Target, an XRE family transcriptional regulator from the Terrabacteria group: MNKNSTVYISGALTGIANPEATKAFYESIGLLCEKMGFNAYVPHLHTDPVNNPDVTPQQVFETDKKMVSQADIVIVYMGQPSFGVGMEIAYAEMNQIPTILVYEEGKTISRFPRGIPSKIGEVVFKTHEDALQKLREILETSLINVPVPR

Starting design, a 64-residue minibinder: EYRTFPNAFELWRFVREEMKKVRAMGDKKSPAYKKKKRVTNVYLKAGLKALGAVRKKARKANGQ

The predicted pose of the binder on its target:
């Protein structure tokens, strides 16, 4: 059970527009991943100060750095800027972890994170449901159980 | 002996870890090193192919 591949869901959490809908989007991505057999880590469910008031900034850093650095895939919402997301992308790249960048159609996204070598795709979406459909198709393709000889 | 992987990302994680082991080996002329490197390259090729399929799907999902 805890042998399933881990997916880290990265996205802006502080000072964001429409925070309830945005957090629900991250949770929907996590739920999609779990329905497909992955273990999803959605940081605000573990470190959000409202629901986890005793978690210190140092504990947030150490937990999330470990989780993103050990993930099998990282899915990053790029539509709103975040220093934390930038750091998480860097940890993913440094560990050569496959990364999918997700953002709204028409939005200007910084070229630096879009250029990371570990990026395996971008999901440019019109609605959250559109994003989830595209992510589902990509993740389904990843579920290839192919024997690899020694 | 075969190893199976449920998805491309788990295969890629295995490849990354095996490549680290090869890089950490001291005697790069030894038969053990050459075998480990050769076997690791088989997995690397399979991992790149699996990730390539995912990349292609991501491009098609965006209409590219």
């Amino acid at each position: 059970m805890n042998k399933n591949s881990t997916v880290y869901i990265s996205g802006a959490l502080t000072g964001i527009a429409n925070p309830e809908a945005t957090k629900a989007f991250y949770e929907s991505i996590g739920l999609l991943c779990e329905k497909m057999g992955f273990n999803a880590y959605v940081p605000h469910l573990h470190t959000d100060p409202v629901n986890n008031p005793d978690v210190t900034p140092q504990q947030v850093f150490e937990t999330d750095k470990k989780m993103v650095s050990q993930a099998d895939i990282v899915i990053v919402y790029m539509g709103q800027p975040s220093f934390g997301v930038g750091m998480e992308i860097a940890y993913a790249e440094m560990n050569q972890i496959p990364t999918i960048l997700v953002y709204e159609e028409g939005k200007t996204i910084s070229r630096f994170p879009r250029g990371i070598p570990s990026k395996i795709g971008e999901v440019v979406f019109k609605t959250h449901e559109d994003a989830l459909q595209k992510l589902r198709e990509i993740l389904e393709t990843s579920l290839i159980n192919v024997p690899v000889p020694r | 002996e075969y190893r199976t992987f449920p998805n491309a990302f788990e295969l890629w994680r295995f490849v990354r870890e095996e490549m680290k082991k090869v890089r950490a080996m001291g005697d790069k002329k030894s038969p053990a090193y050459k075998k480990k490197k050769r076997v690791t390259n088989v997995y690397l090729k399979a991992g790149l192919k699996a990730l390539g399929a995912v990349r292609k799907k991501a491009r098609k999902a965006n209409g590219q």

The binder's opening strand runs along the target's tail, P147 to R150. Its first helix sets F9 into a hydrophobic patch formed by target F38, I73, P98 and I120, and its second helix reaches target I120, V124 and I138. All structures and all effects on binding described here are computed rather than measured. Each variant is made from the current lead, initially the starting design, and compared with it.

## Variant 1: N7→Y and Y43→H

With N7→Y and Y43→H together, predicted affinity is lower. In the binder's loop, N7 hydrogen-bonds to target S5; tyrosine bonds to the backbone of target M36 instead. In the second helix, H43 stays against target V148 and adds a bond to the P149 backbone. The cost cannot be assigned to either substitution, and neither is kept.

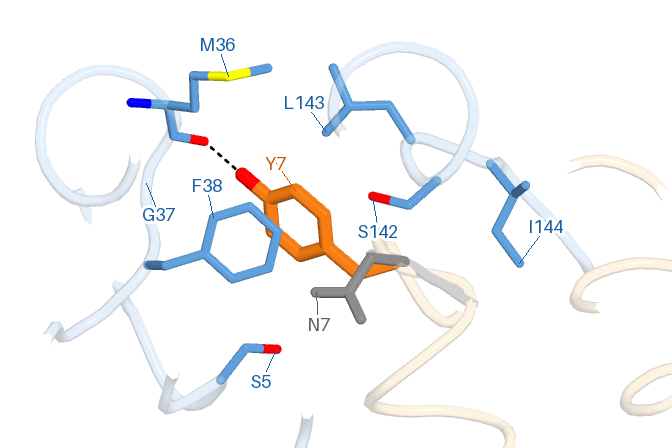
N7→Y near target S5, M36 and F38, with the old side chain gray, the new one orange and target residues blue. Throughout, dashed lines are the polar contacts of just the one model drawn; a bond that most other predictions lack is treated as absent in the text.

## Variant 2: N7→D

N7→D scores about level with the current lead. Aspartate, close to asparagine in shape, preserves the bond to target S5 and the contact with L143. It loses target F38, and binder E10 loses its own bond to S5, at no evident cost. N7 stays.

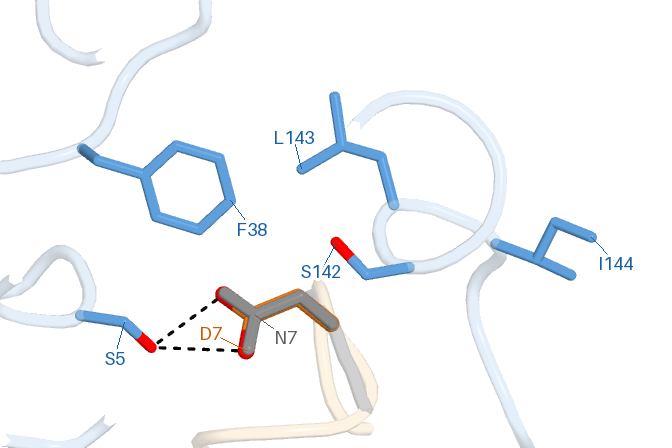
N7→D beside target S5, F38 and L143.

## Variant 3: V39→T and R55→A

Pairing V39→T with R55→A leaves predicted affinity about the same. Both lie in the second helix: position 39 loses its contact with target R150, and alanine at 55 hardly reaches target I120. These contacts appear dispensable here, but the pair is not adopted.

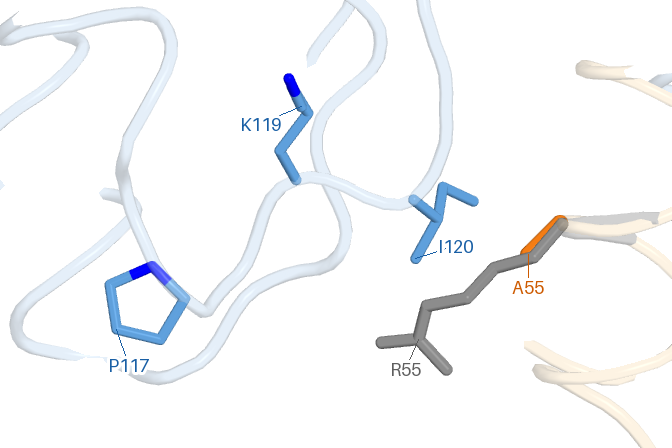
R55→A near target P117, K119 and I120.

## Variant 4: E1→Q and N62→L

The combination of E1→Q and N62→L is predicted to weaken binding. Glutamine removes the N-terminal residue's salt bridge to target R150. Near the end of the second helix, N62 hydrogen-bonds to the backbone of target E122 and V124, whereas leucine can only rest against that strand. Either polar loss could be responsible, and the lead is unchanged.

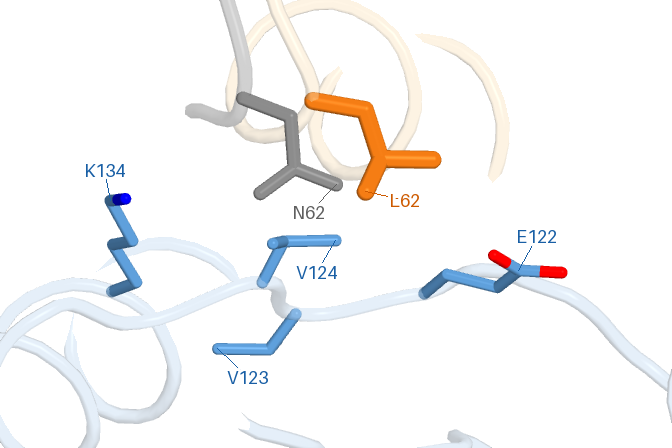
N62→L alongside target E122, V123 and V124.

## Variant 5: E1→Q

Alone, E1→Q makes little difference to predicted affinity and is not taken up. The salt bridge to target R150 goes, while the backbone bond to it remains. This points to N62→L as the likely liability in the previous pair.

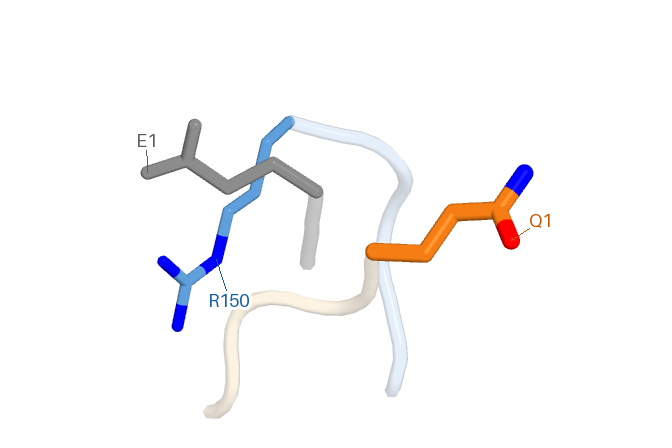
E1→Q next to target R150.

## Variant 6: P6→K

P6→K is predicted to strengthen binding. Proline in this loop only grazes the target. Lysine hydrogen-bonds to target N4 and the K3 backbone, and its main chain, which has the NH that proline lacks, pairs with target I144. Binder L11 also gains contact with I144, and binder R13 bonds to the backbone of target Q70 and A71. These additions plausibly outweigh the lost bond from binder E10 to target S5. This variant becomes the current lead.

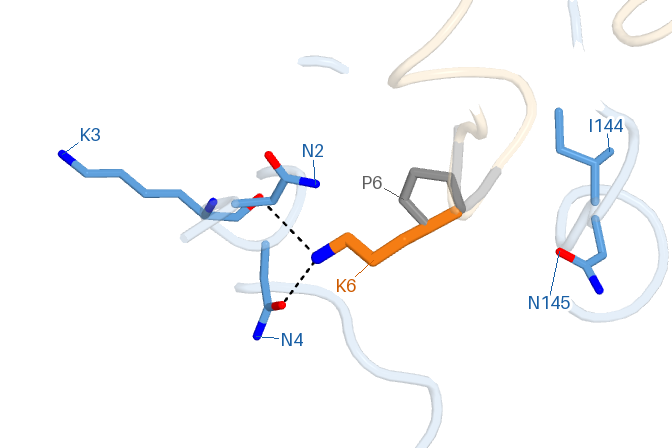
P6→K among target K3, N4 and I144.

## Variant 7: N7→L

N7→L scores far below the current lead and is dropped. The binder cannot be placed reliably, so its new contacts are unknown. Leucine resembles asparagine in size but could not make its side-chain bond to target S5, suggesting that polarity matters in this loop.

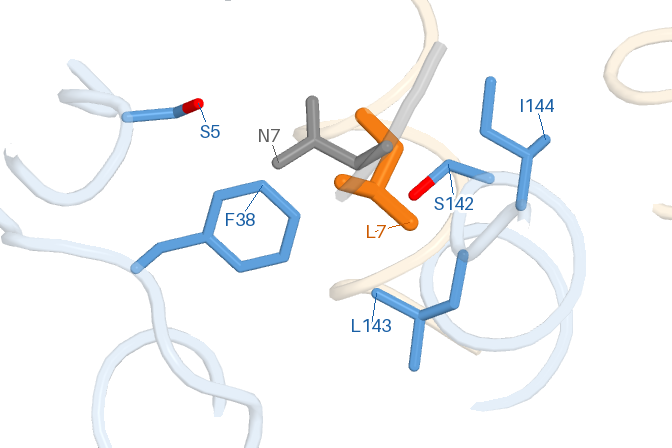
N7→L, superimposed on the earlier design's pose, near target S5, F38 and L143.

## Variant 8: L11→Y

Predicted affinity is much lower with L11→Y. In the lead, this first-helix leucine lies against target I144. A bulkier, more polar ring may not fit there, although the variant yields no dependable model of the complex to check this against. L11 is retained.

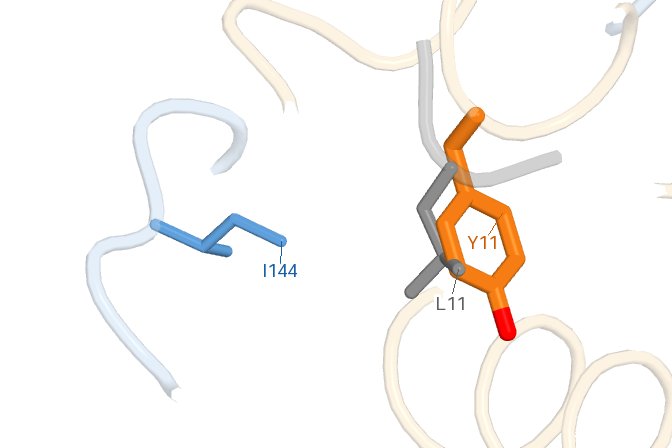
L11→Y, overlaid on the earlier design's pose, beside target I144.

## Variant 9: N62→A

N62→A scores below the current lead. Alanine touches target E122 and bonds to it through the main chain, but the bond to target V124 is gone. As with leucine, the likely cost is the loss of an amide suited to the strand's exposed backbone. N62 stays.

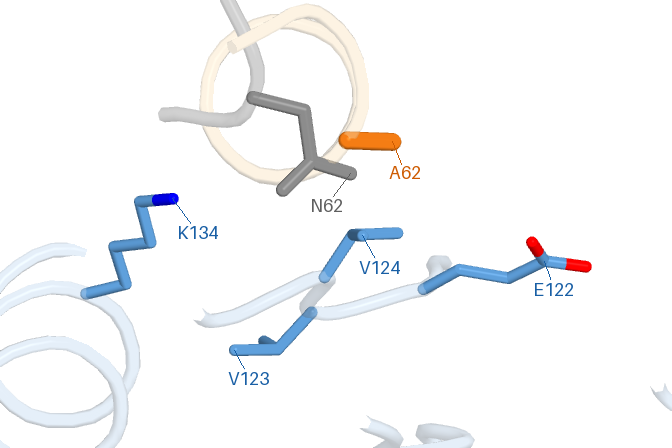
N62→A facing target E122, V123 and V124.

## Variant 10: A8→W and N62→R

Together, A8→W and N62→R lower predicted affinity. At the start of the first helix, tryptophan trades alanine's contacts with target S142 for P98, T141 and I144. Binder R62 forms a salt bridge with target E122, but loses the V124 bond and approaches the like-charged target R114. The binder also shifts, breaking the backbone bond between its K6 and target I144. Bulk or repulsion could be at fault, and both substitutions are discarded.

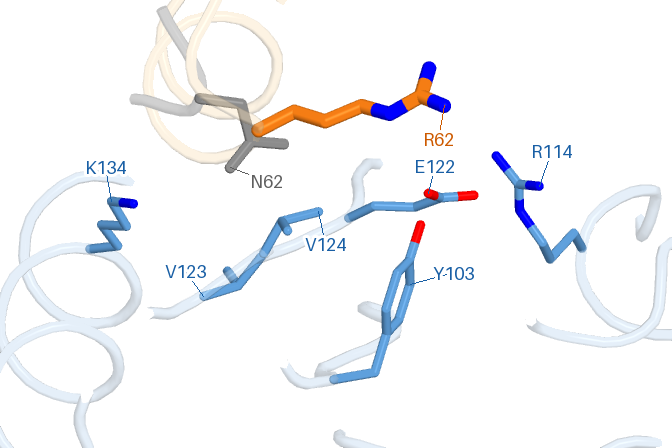
N62→R near target R114, E122 and V124.

## Variant 11: K6→I

K6→I is predicted to weaken binding, so lysine stays. Isoleucine preserves the main-chain bond to target I144 but loses the bonds to target K3 and N4. Lysine's advantage therefore seems to involve its long polar side chain as well as the removal of proline.

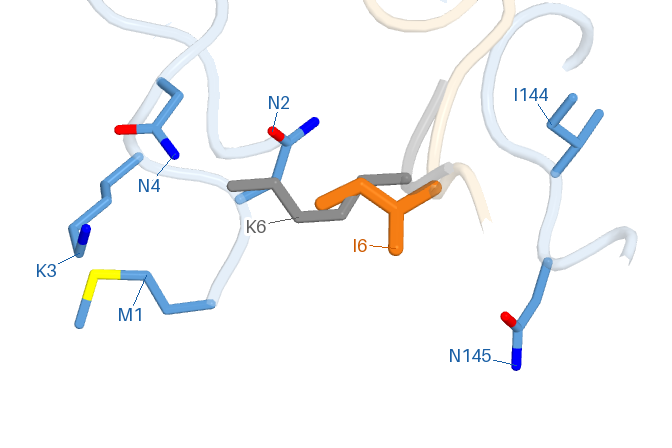
K6→I beside target K3, N4 and I144.

## Variant 12: E1→Q and R55→K

With E1→Q and R55→K, the variant scores above the current lead and replaces it. K55 lies against target I120, as arginine did. The larger change is in strand pairing: binder residue 1 moves its backbone bond from target R150 to V148, and binder R3 moves from target V148 to V146. Binder K6 loses its bond to target I144. The new register may explain the gain, but E1→Q was neutral on the starting design and R55→K is untested alone, so neither earns sole credit.

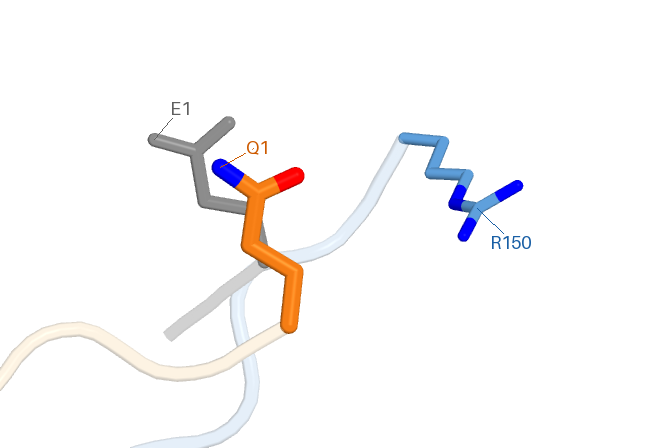
E1→Q shown with target R150.

## Variant 13: N7→R

Predicted affinity falls sharply with N7→R, which is rejected. In the current lead, N7 touches target T141. Arginine instead reaches target F38 and L143 and bonds to S142 and the M36 backbone, while binder Y2 and V39 lose contacts with the target's tail. A long side chain may disturb how the loop and strand sit, despite its added bonds.

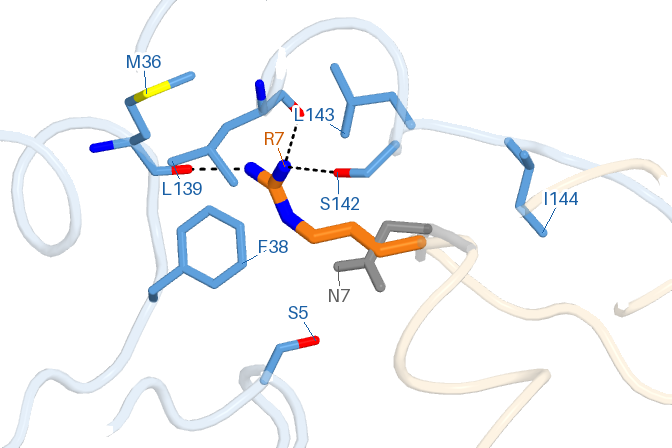
N7→R among target M36, F38, S142 and L143.

## Variant 14: L51→F

L51→F scores far below the current lead. Leucine in the second helix only brushes target P98, while phenylalanine presses against both P98 and I120. Binder Q1 also slips from target V148 back to R150. The ring may crowd the hydrophobic patch already occupied by binder F9. L51 is kept.

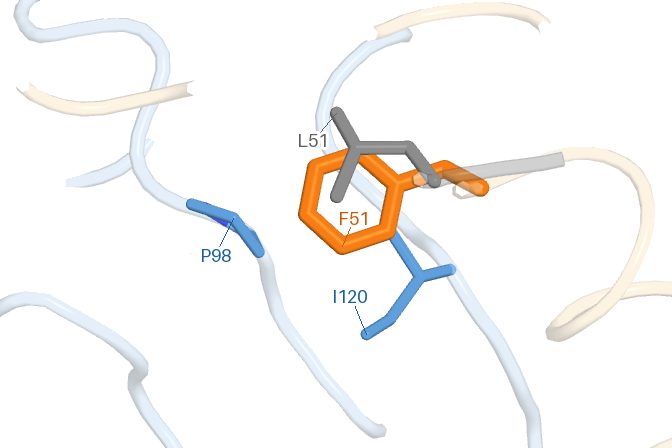
L51→F by target P98 and I120.

## Variant 15: W12→Y

W12→Y is predicted to weaken binding greatly. Both rings reach from the first helix to target P98, but only tryptophan hydrogen-bonds to the backbone of target Q96. The binder's strand also returns to its earlier register. The indole seems to supply packing and a well-placed donor at once, and it stays.

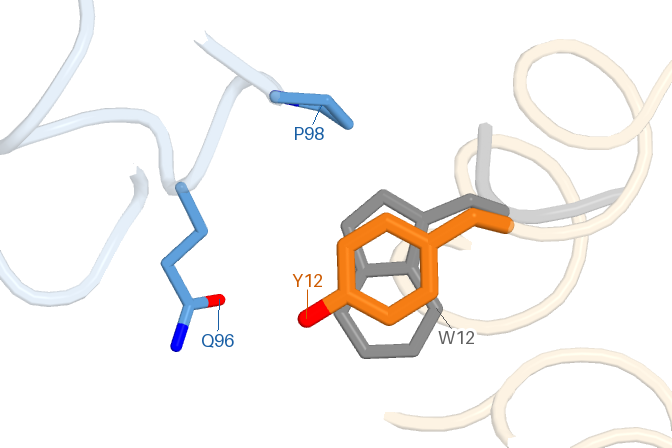
W12→Y next to target Q96 and P98.

## Variant 16: K55→I

K55→I leaves predicted affinity essentially unchanged. Isoleucine contacts target I120 just as lysine does, suggesting that this spot does not need a positive charge. The lead keeps K55.

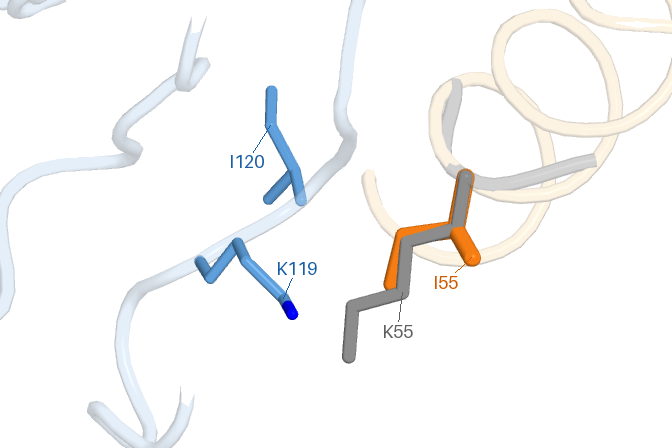
K55→I near target K119 and I120.

## Variant 17: N7→Y

On its own, N7→Y gives much lower predicted affinity and is set aside. The loop residue exchanges target T141 for L143, and binder L11 loses target I144. Taken with the aspartate, leucine and arginine results, this suggests that position 7 needs to be both small and polar.

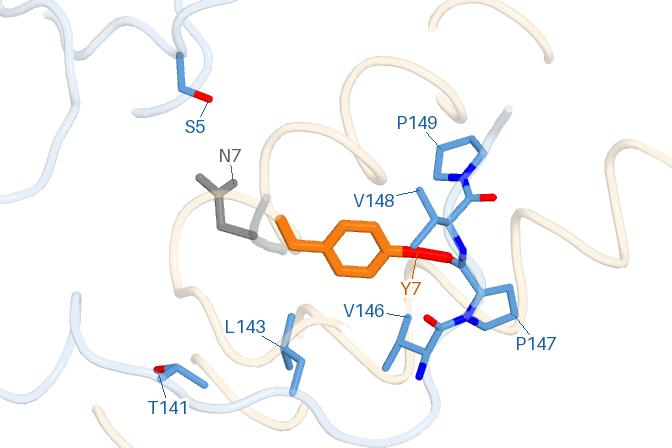
N7→Y with target S5, T141 and L143.

## Variant 18: K55→F and A58→F

The pair K55→F and A58→F scores far below the current lead and is not kept. F55 still meets target I120. Binder A58 touches only target I138, whereas F58 also contacts I100 and the strand from I120 to V123. Since position 55 tolerates several side chains, crowding at 58 is a reasonable suspect, though no variant isolates it.

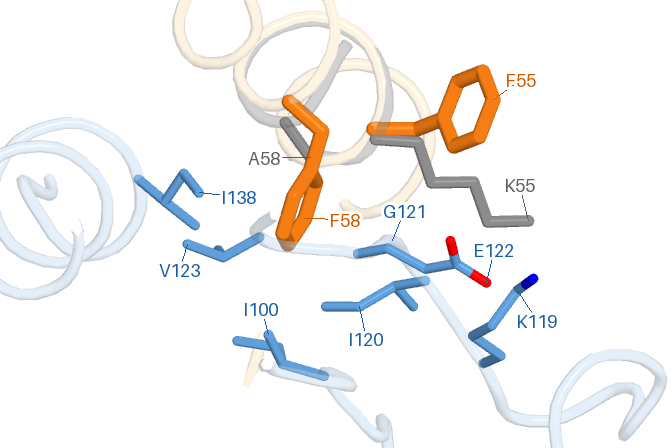
K55→F and A58→F against target I100, I120, V123 and I138.

## Variant 19: F9→Y

Predicted affinity holds about steady with F9→Y. The first-helix ring remains against target F38, I73, P98 and I120, though no longer L139, and binder K6 gains a bond to the backbone of target K3. The patch appears to tolerate the hydroxyl without benefiting from it, so F9 stays.

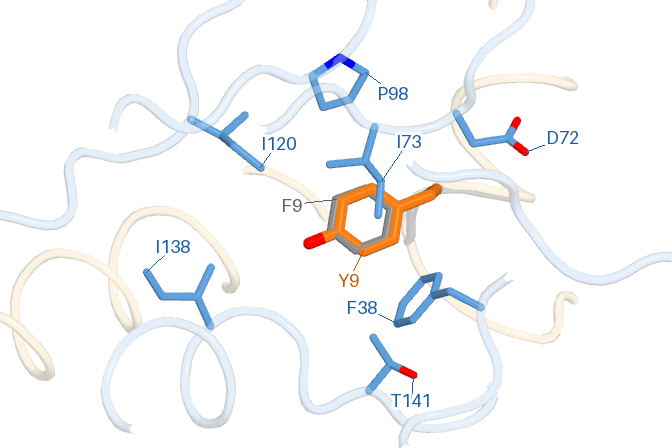
F9→Y among target F38, I73, P98 and I120.

## Final design

The best design overall is variant 12: QYRTFKNAFELWRFVREEMKKVRAMGDKKSPAYKKKKRVTNVYLKAGLKALGAVKKKARKANGQ

It carries E1→Q, P6→K and R55→K, scores far above the starting design, and has a confidently predicted interface.

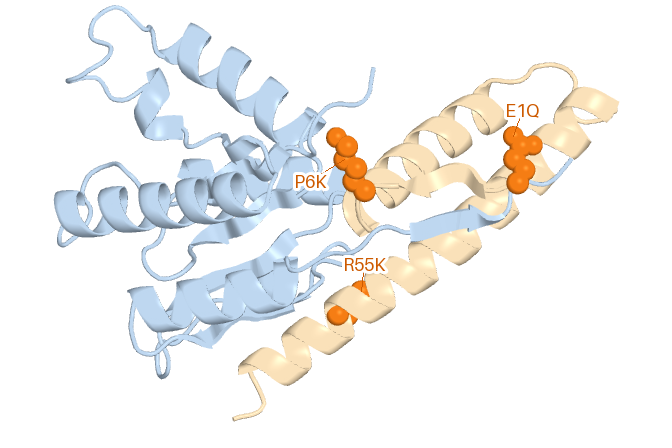
The final complex, with the target pale blue, the binder pale orange and the side chains from E1→Q, P6→K and R55→K as orange spheres.

## What this target wants

The predictions favor a binder strand paired with the target's tail from I144 to V148, followed by a loop with lysine at 6 to reach target N4 and a small polar residue at 7. In the first helix, they favor phenylalanine or tyrosine at 9 for the hydrophobic patch, leucine at 11 against target I144, and tryptophan at 12 for target P98 and the Q96 backbone. Binder R13 and R16 add polar contacts with target D72 and N95, though neither is varied. In the second helix, asparagine at 62 suits the backbone of target E122 and V124, while position 55 is fairly permissive.

The changes to avoid are large or hydrophobic residues at 7, nonpolar replacements at 6 or 62, tyrosine at 12, and aromatic bulk at 11, 51 and possibly 8 and 58. On this surface, modelled affinity follows close fit and well-placed hydrogen bonds better than it follows added contact.